The target was a HEAT repeat domain-containing protein from Methanomassiliicoccales.

Target sequence: MTEHIDDDLQSYFDGLMNDLNEDKDRSDELDELFQWTFLGDAEAKRRASWCVAKMAQNGIQDQRIIDILVPLTECIDPDTRYNVAWGIGEMARIGIGDDRCVNIIMELMCDLDSKVRAKAFWAATMLRDVLGIRDASLSDRIDSSDIQ

Starting binder sequence: MLEKLKEIVNLLKDPKSTEDAIERLEKIVKMLKSIAEEDPKNADLALEAAKRVAENAEEHKEAKARGEEYTIISDSVFIALKRLVEAVRESEQ

This is the structural model for those sequences.
């Protein structure tokens, strides 16, 4: 099973997250983060999801961000699922997305966690209104949920 | 078994062309079928993943036949592989 390499891995993520908070372009790490979203434990997955969502928020236009977020949709950790919704919405806001994004956001709009649901609603509006994806089920879900 | 899954995940990284994606996806199918033979406990998940990967490879071949560039790996491939990885990790507990 996974050995405890926690100090090196902790240092890796701490440094990367600090760089991203300083708005540095660290898209050079996307291949590594992709590995962690499949093969990492829950902590690695959560940190990787935050990193790629933050990259999207910072304006990194790289499809690999979506590839990294896709396998994390069904994670037990709601913070990870929140980061999936957050990252997809940010990518949509800067003009990047595909049909996978709609499937994922529709699922997360029904999430058990209320913060995940709220972020997924925001991401759905980015997919429809900014990215311009025309999907009747997505539009119906947004319209039925759009109550003040 | 996890080493083979690591190699499969590596093959999914950032295909550079439609032809590159086809080659990677077809290699992954063979590797998943080998995993199904080696790990009867997880064979159903491995074969389901192989089916999804093969379907996605056909989508890429169709795009190539139309002269289109298409490097997107479908969500069904990623989800099927995630399920297999998790099952293999649980089997090793």
């Amino acid at each position: 099973m996974t050995e405890h390499i926690d100090d090196d891995l902790q240092s890796y993520f701490d440094g990367l997250m600090n760089d991203l908070n300083e708005d540095k372009d660290r898209s050079d790490e996307l291949d590594e983060l992709f590995q962690w979203t499949f093969l990492g434990d829950a902590e690695a997955k959560r940190r990787a999801s935050w990193c790629v969502a933050k990259m999207a928020q910072n304006g990194i236009q790289d499809q690999r961000i979506i590839d990294i977020l896709v396998p994390l949709t069904e994670c037990i950790d709601p913070d990870t699922r929140y980061n999936v919704a957050w990252g997809i919405g940010e990518m949509a806001r800067i003009g990047i997305g595909d049909d996978r994004c709609v499937n994922i956001i529709m699922e997360l709009m029904c999430d058990l966690d209320s913060k995940v649901r709220a972020k997924a609603f925001w991401a759905a509006t980015m997919l429809r209104d900014v990215l311009g994806i025309r999907d009747a089920s997505l539009s119906d879900r947004i319209d039925s949920s759009d109550i003040q | 078994m996890l080493e083979k899954l690591k190699e499969i995940v590596n093959l999914l990284k950032d295909p550079k062309s439609t032809e590159d994606a086809i080659e990677r996806l077809e290699k992954i199918v063979k590797m998943l079928k080998s995993i199904a033979e080696e790990d009867p406990k997880n064979a159903d998940l491995a074969l389901e993943a192989a089916k999804r990967v093969a379907e996605n490879a056909e989508e890429h071949k169709e795009a190539k036949a139309r002269g289109e560039e298409y490097t997107i790996i479908s969500d069904s491939v990623f989800i099927a592989l995630k399920r297999l990885v998790e099952a293999v990790r649980e089997s090793e507990q």

Every structure and binding outcome described here was computed, and none was measured experimentally.

## Candidate 1

Phe78 to Leu and Arg89 to Leu altered helix 4 of the starting binder, which had no reliable pose from which to read contacts. The predicted gain was large, and this candidate became the reference, the design on which further mutations were made and judged. Leu78 lay against target Phe34, Asp67, Val70 and Pro71, and Leu89 against target Leu39. Both leucines plausibly suited this mostly nonpolar surface.

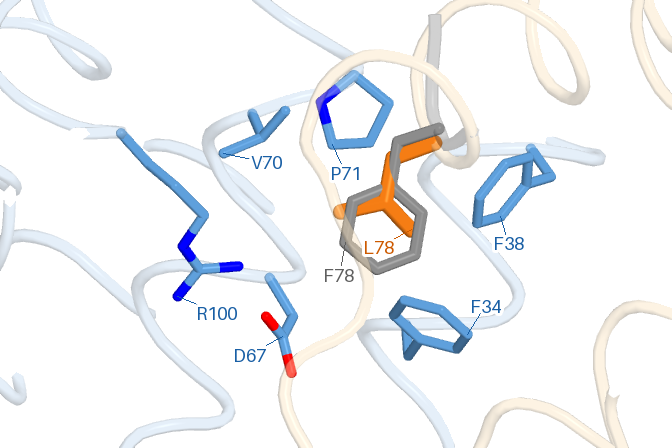
Phe78 to Leu, with the old side chain in gray, the new in orange, and target residues including Phe34, Val70 and Pro71 in blue. In every panel, a dashed line is a polar contact in that particular model; the text goes by what most predictions agree on, which may be fewer bonds.

## Candidate 2

Leu89 to Phe changed the binder residue resting on target Leu39. A large predicted loss followed. Phe89 found no stable partner, and binder Val9 lost target Gln35. Since both side chains are hydrophobic, shape probably mattered here.

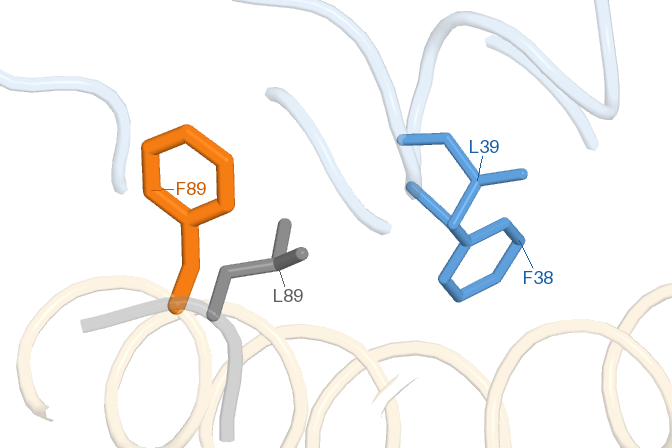
Leu89 to Phe beside target Phe38 and Leu39.

## Candidate 3

Val9 to Ile, Ile72 to Phe and Leu89 to Glu were combined. On the target, Val9 had touched Phe34, Gln35 and Phe38, Ile72 had touched Arg100, and Leu89 had touched Leu39. The result was a large predicted loss, and the binder could not be placed reliably. A carboxylate beside target Leu39 was a plausible cause, although no mutation was isolated.

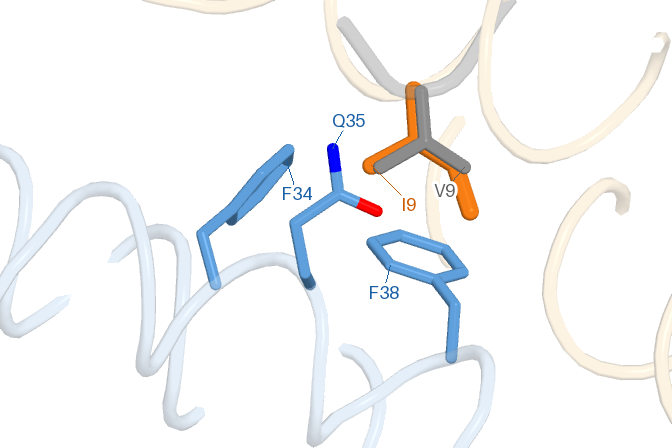
Val9 to Ile, overlaid on the reference pose, with target Phe34, Gln35 and Phe38.

## Candidate 4

This candidate carried Lys6 to Tyr, Asp75 to Tyr and Ile79 to Arg. Lys6 had contacted target Leu39, while Asp75 and Ile79 shared target Val70, with Asp75 also reaching target Arg100. The predicted loss was large, leaving no dependable pose. The bulkier side chains may together have crowded the interface.

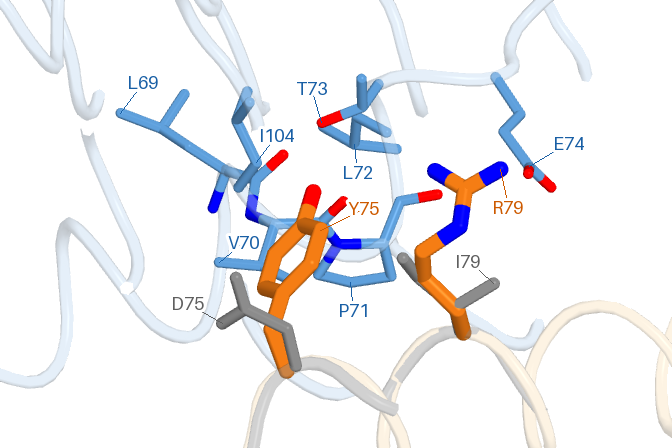
Asp75 to Tyr and Ile79 to Arg, overlaid on the reference pose, near target Val70, Thr73, Glu74 and Ile104.

## Candidate 5

Lys13 to Arg, Lys82 to Ala and Arg83 to His replaced three basic binder residues. Lys13 had touched target Asp31, Phe34 and Gln35, Lys82 had lain against target Phe38 and Pro71, and Arg83 had formed a salt bridge with target Glu74. Together they produced a large predicted gain, and all three entered the reference.

Arg13 formed a salt bridge with target Asp31, Ala82 kept the lysine's partners, and His83 hydrogen-bonded to target Glu74. Binder Leu12, Ile72 and Asp75 gained target Phe38, Asp98 and Asn103, respectively, while binder Leu78 lost target Phe34. The new ion pair and the removal of charge from a nonpolar patch may both have helped, but their contributions could not be separated.

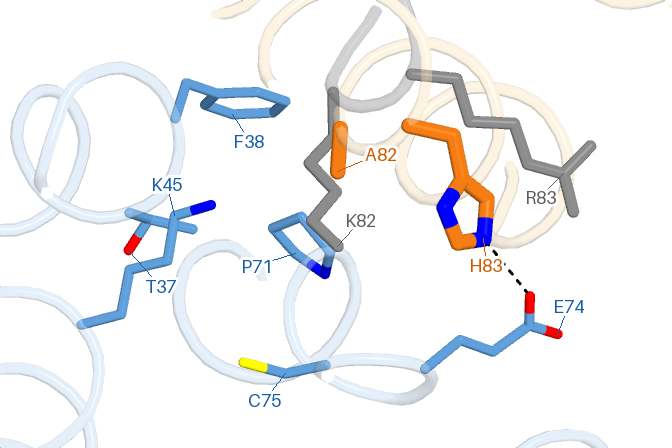
Lys82 to Ala and Arg83 to His with target Phe38, Pro71 and Glu74.

## Candidate 6

Asp75 to Ala shortened a binder side chain that touched target Arg100 and Ile104 and hydrogen-bonded to target Asn103. It brought a predicted loss. Alanine retained only Arg100, and binder Ile79 lost target Thr73 and Glu74, suggesting that the polar group had helped to seat helix 4.

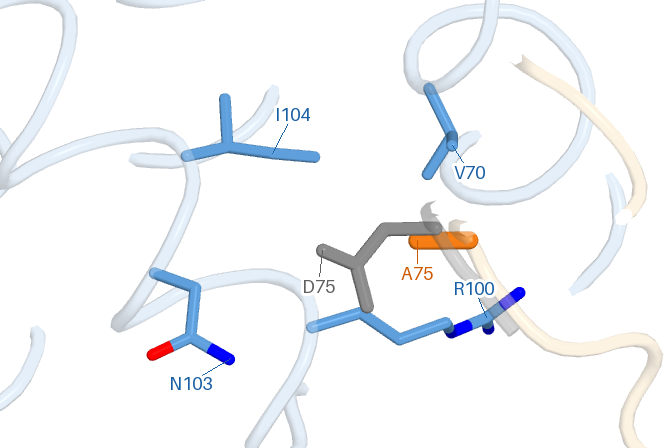
Asp75 to Ala among target Val70, Arg100, Asn103 and Ile104.

## Candidate 7

Binder Ile79 lay against target Val70, Thr73 and Glu74. Mutating Ile79 to Phe gave a predicted loss. The ring kept Val70 and Thr73 but not Glu74, and binder Asp75 lost its packing against target Asn103 and Ile104. A rigid aromatic group may have disturbed the neighbouring helical turn.

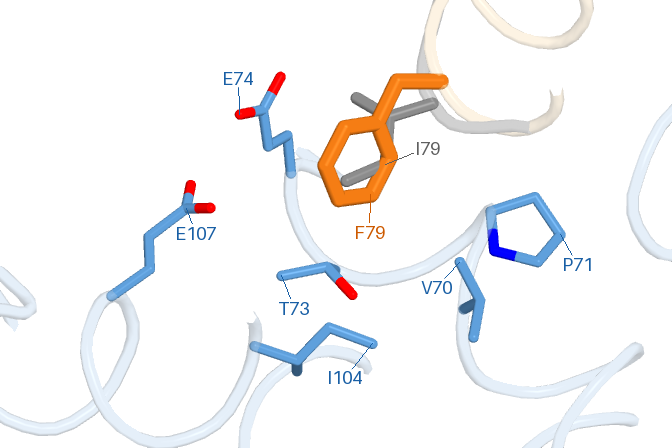
Ile79 to Phe facing target Val70, Thr73 and Glu74.

## Candidate 8

Asp75 to Leu, His83 to Glu and Leu89 to Trp replaced the binder's hydrogen-bonding partners for target Asn103 and Glu74 and its contact with target Leu39. A large predicted loss resulted, with no credible binding mode. A missing hydrogen bond, repulsion from Glu74 and excess bulk at position 89 could each have contributed.

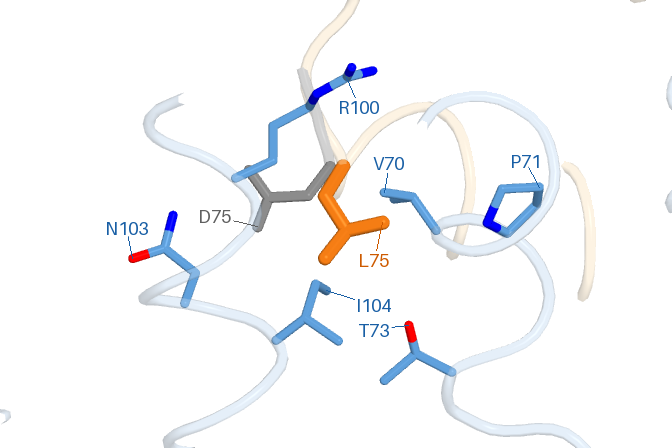
Asp75 to Leu, overlaid on the reference pose, near target Arg100, Asn103 and Ile104.

## Candidate 9

Asn10 to Gln lengthened a residue of binder helix 1 that only grazed target Gln35. The outcome was a predicted loss. Glutamine made the same marginal contact. Elsewhere, binder Val85 gained target Leu39, while binder Leu12, Asp75 and Ile79 lost target Phe38, Ile104 and Thr73, respectively. The local contacts did not explain the result.

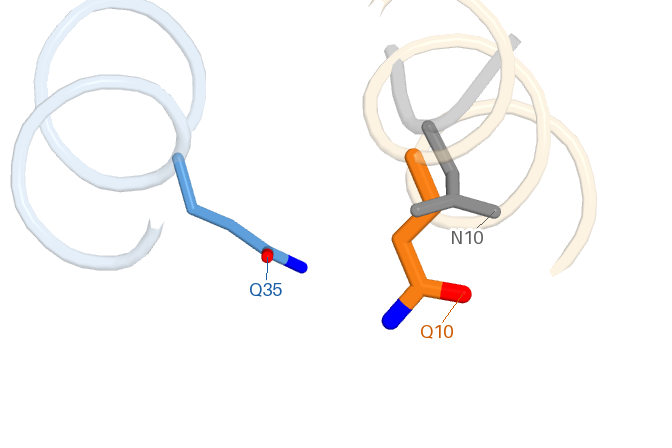
Asn10 to Gln beside target Gln35.

## Candidate 10

Val77 to Thr, Ile79 to Glu and Leu81 to Met all fell in binder helix 4. Val77 had no persistent contact, Ile79 touched target Val70, Thr73 and Glu74, and Leu81 brushed target Phe38. Predicted binding was essentially unchanged, and the reference was retained. Thr77 and Met81 remained peripheral, whereas Glu79 sat near the like charges of target Glu74 and Glu107. Why this apparent repulsion was tolerated was unclear from the contacts.

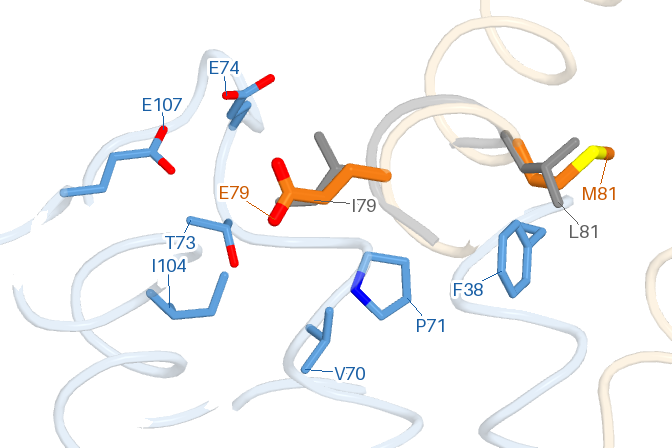
Ile79 to Glu and Leu81 to Met with target Phe38, Glu74 and Glu107.

## Candidate 11

Ile79 to Tyr, Val85 to Phe and Leu89 to Ser changed a row of binder residues that ran from target Val70, Thr73 and Glu74 past Phe38 to Leu39. The combination incurred a large predicted loss and left the pose uncertain. The rings may have been too bulky, and serine too small and polar to cover Leu39.

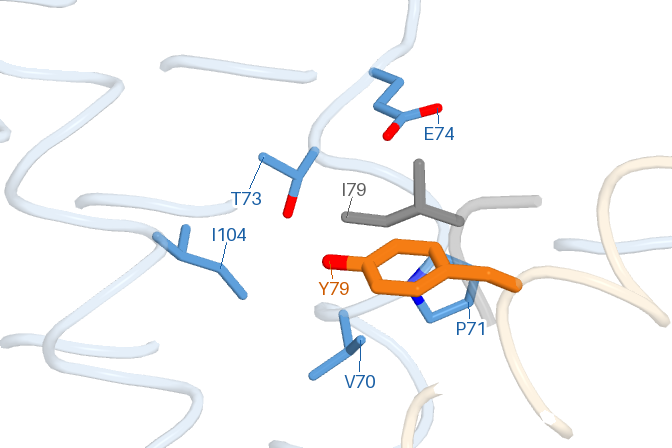
Ile79 to Tyr near target Val70, Thr73 and Glu74.

## Candidate 12

Leu12 to Arg was paired with Arg13 to Tyr. Leu12 had rested on target Phe34 and Phe38, while Arg13 touched Phe34 and formed the salt bridge with target Asp31. The predicted loss was large, and no trustworthy pose emerged. Placing a charge against two phenylalanines was a likely penalty, though inseparable from the change at position 13.

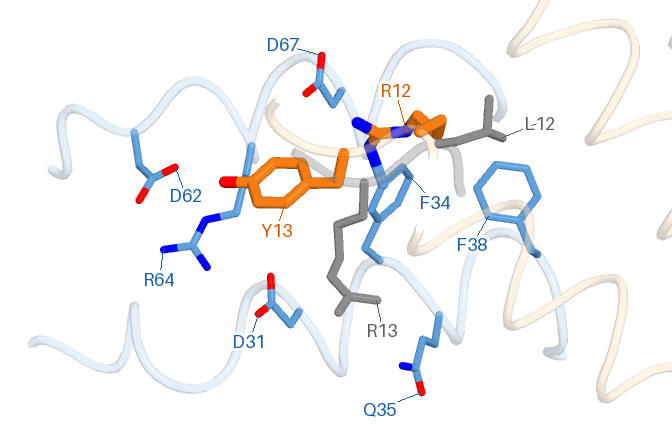
Leu12 to Arg and Arg13 to Tyr with target Asp31, Phe34 and Phe38.

## Candidate 13

Leu78 to His altered a binder residue seated on target Val70 and Pro71. This led to a predicted loss. Histidine kept both partners and added target Phe34, but binder Val9 lost target Gln35 and binder Ile79 lost target Val70. Burying a polar ring in this nonpolar patch probably cost more than the added contact returned.

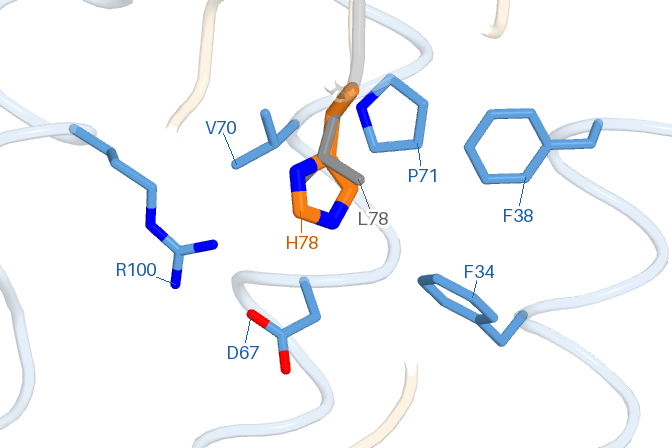
Leu78 to His among target Phe34, Val70 and Pro71.

## Candidate 14

Arg13 to Trp replaced the binder loop residue that touched target Phe34 and paired with target Asp31. A predicted gain made this the new reference. Tryptophan still contacted both and extended to target Leu30, Arg64 and Ile68, while binder Asp14 formed a salt bridge with Arg64. Broad packing by the indole, together with this neighbouring ion pair, apparently outweighed the salt bridge given up.

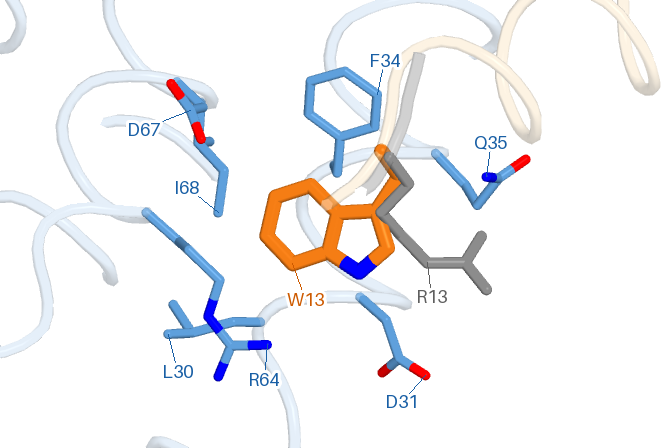
Arg13 to Trp with target Leu30, Asp31, Phe34, Arg64 and Ile68.

## Candidate 15

Asp75 to Asn accompanied Ala82 to Trp. Asp75 had engaged target Arg100, Asn103 and Ile104, and Ala82 had touched target Phe38 and Pro71. The prediction stayed about level, and neither mutation was kept. Asn75 hydrogen-bonded to the backbone of Arg100 instead of to Asn103. Trp82 added target Thr37, Lys45, Glu74 and Cys75, with a hydrogen bond to the Thr37 backbone. Contacts elsewhere were both made and broken, so opposing effects may have cancelled.

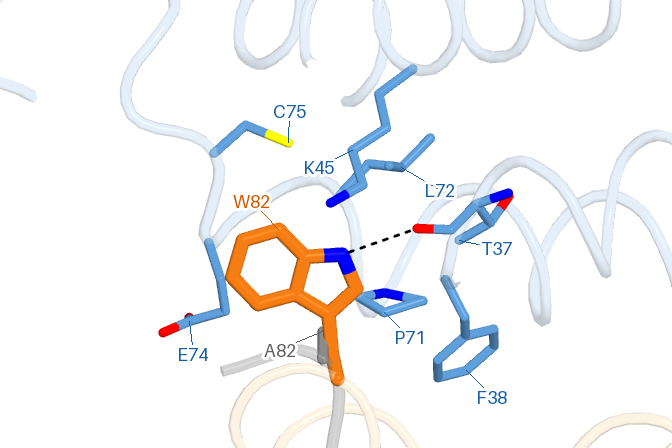
Ala82 to Trp with target Thr37, Phe38, Lys45 and Pro71.

## Candidate 16

Ile72 to Asp, Ala82 to Leu and Glu86 to Gln were made together. Ile72 had touched target Asp98 and Arg100, Ala82 had touched target Phe38 and Pro71, and Glu86 had formed a salt bridge with target Lys45. They caused a large predicted loss. Leu82 kept the same partners, but Asp72 lay close to Asp98, Gln86 scarcely reached Lys45, and binder Asp75 lost its hydrogen bond to target Asn103. Poorer charge matching seemed the likeliest explanation.

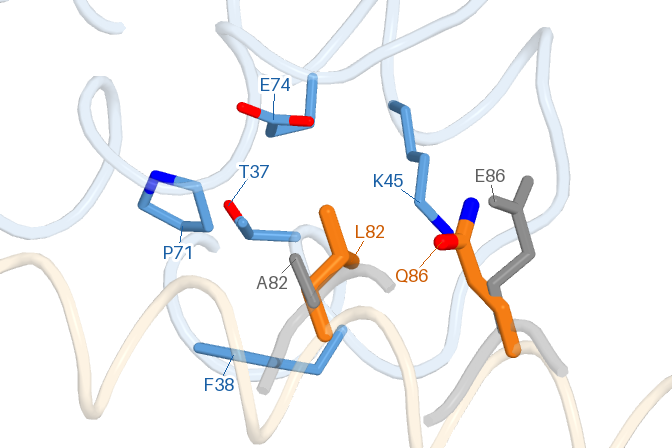
Ala82 to Leu and Glu86 to Gln near target Phe38, Lys45 and Pro71.

## Candidate 17

Leu5 to Met and Lys6 to Leu modified binder helix 1, where Leu5 had no lasting contact and Lys6 skimmed target Leu39. The pair registered a predicted loss. Met5 grazed Leu39, and Leu6 settled against target Gln35 and Leu39. Binder Leu78 and Val85 also gained contacts, but binder Leu12, Ile72 and Asp75 lost packing against target Phe38, Asp98 and Asn103, respectively. Closer contact at one end may have loosened the other.

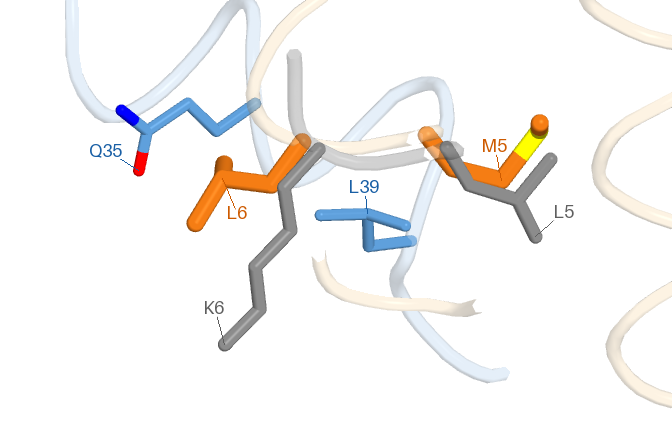
Leu5 to Met and Lys6 to Leu beside target Gln35 and Leu39.

## What the predictions favored

Candidate 14 was the best design overall, with a large predicted gain over the start. It carried Lys13 to Trp, Phe78 to Leu, Lys82 to Ala, Arg83 to His and Arg89 to Leu.

Final binder sequence: MLEKLKEIVNLLWDPKSTEDAIERLEKIVKMLKSIAEEDPKNADLALEAAKRVAENAEEHKEAKARGEEYTIISDSVLIALAHLVEAVLESEQ

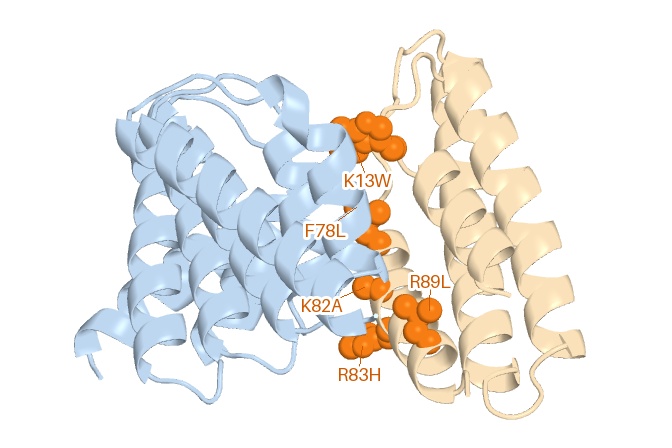
The final complex, with the target in pale blue, the binder in pale orange and side chains differing from the start as orange spheres.

The predictions favored aliphatic side chains over the target's nonpolar patch of Phe34, Phe38, Leu39, Val70 and Pro71, which was covered by binder Val9, Leu12, Leu78, Ile79, Ala82, Val85 and Leu89. Tryptophan was favored at binder position 13, where it could reach target Leu30 and Ile68. Around this core, the preferred design matched binder Asp14 with target Arg64, Asp75 with target Asn103, His83 with target Glu74 and Glu86 with target Lys45, and kept the uncharged Ile72 beside target Asp98.

In the binder, the predictions disfavored phenylalanine at 79 or 89, histidine at 78, alanine at 75 and glutamine at 10. Evidence against charges at 12, 72 and 89 was weaker, because it came only from combined mutations. Added contacts did not by themselves ensure a predicted gain, and the favored design extended its packing while keeping polar partners around the edge.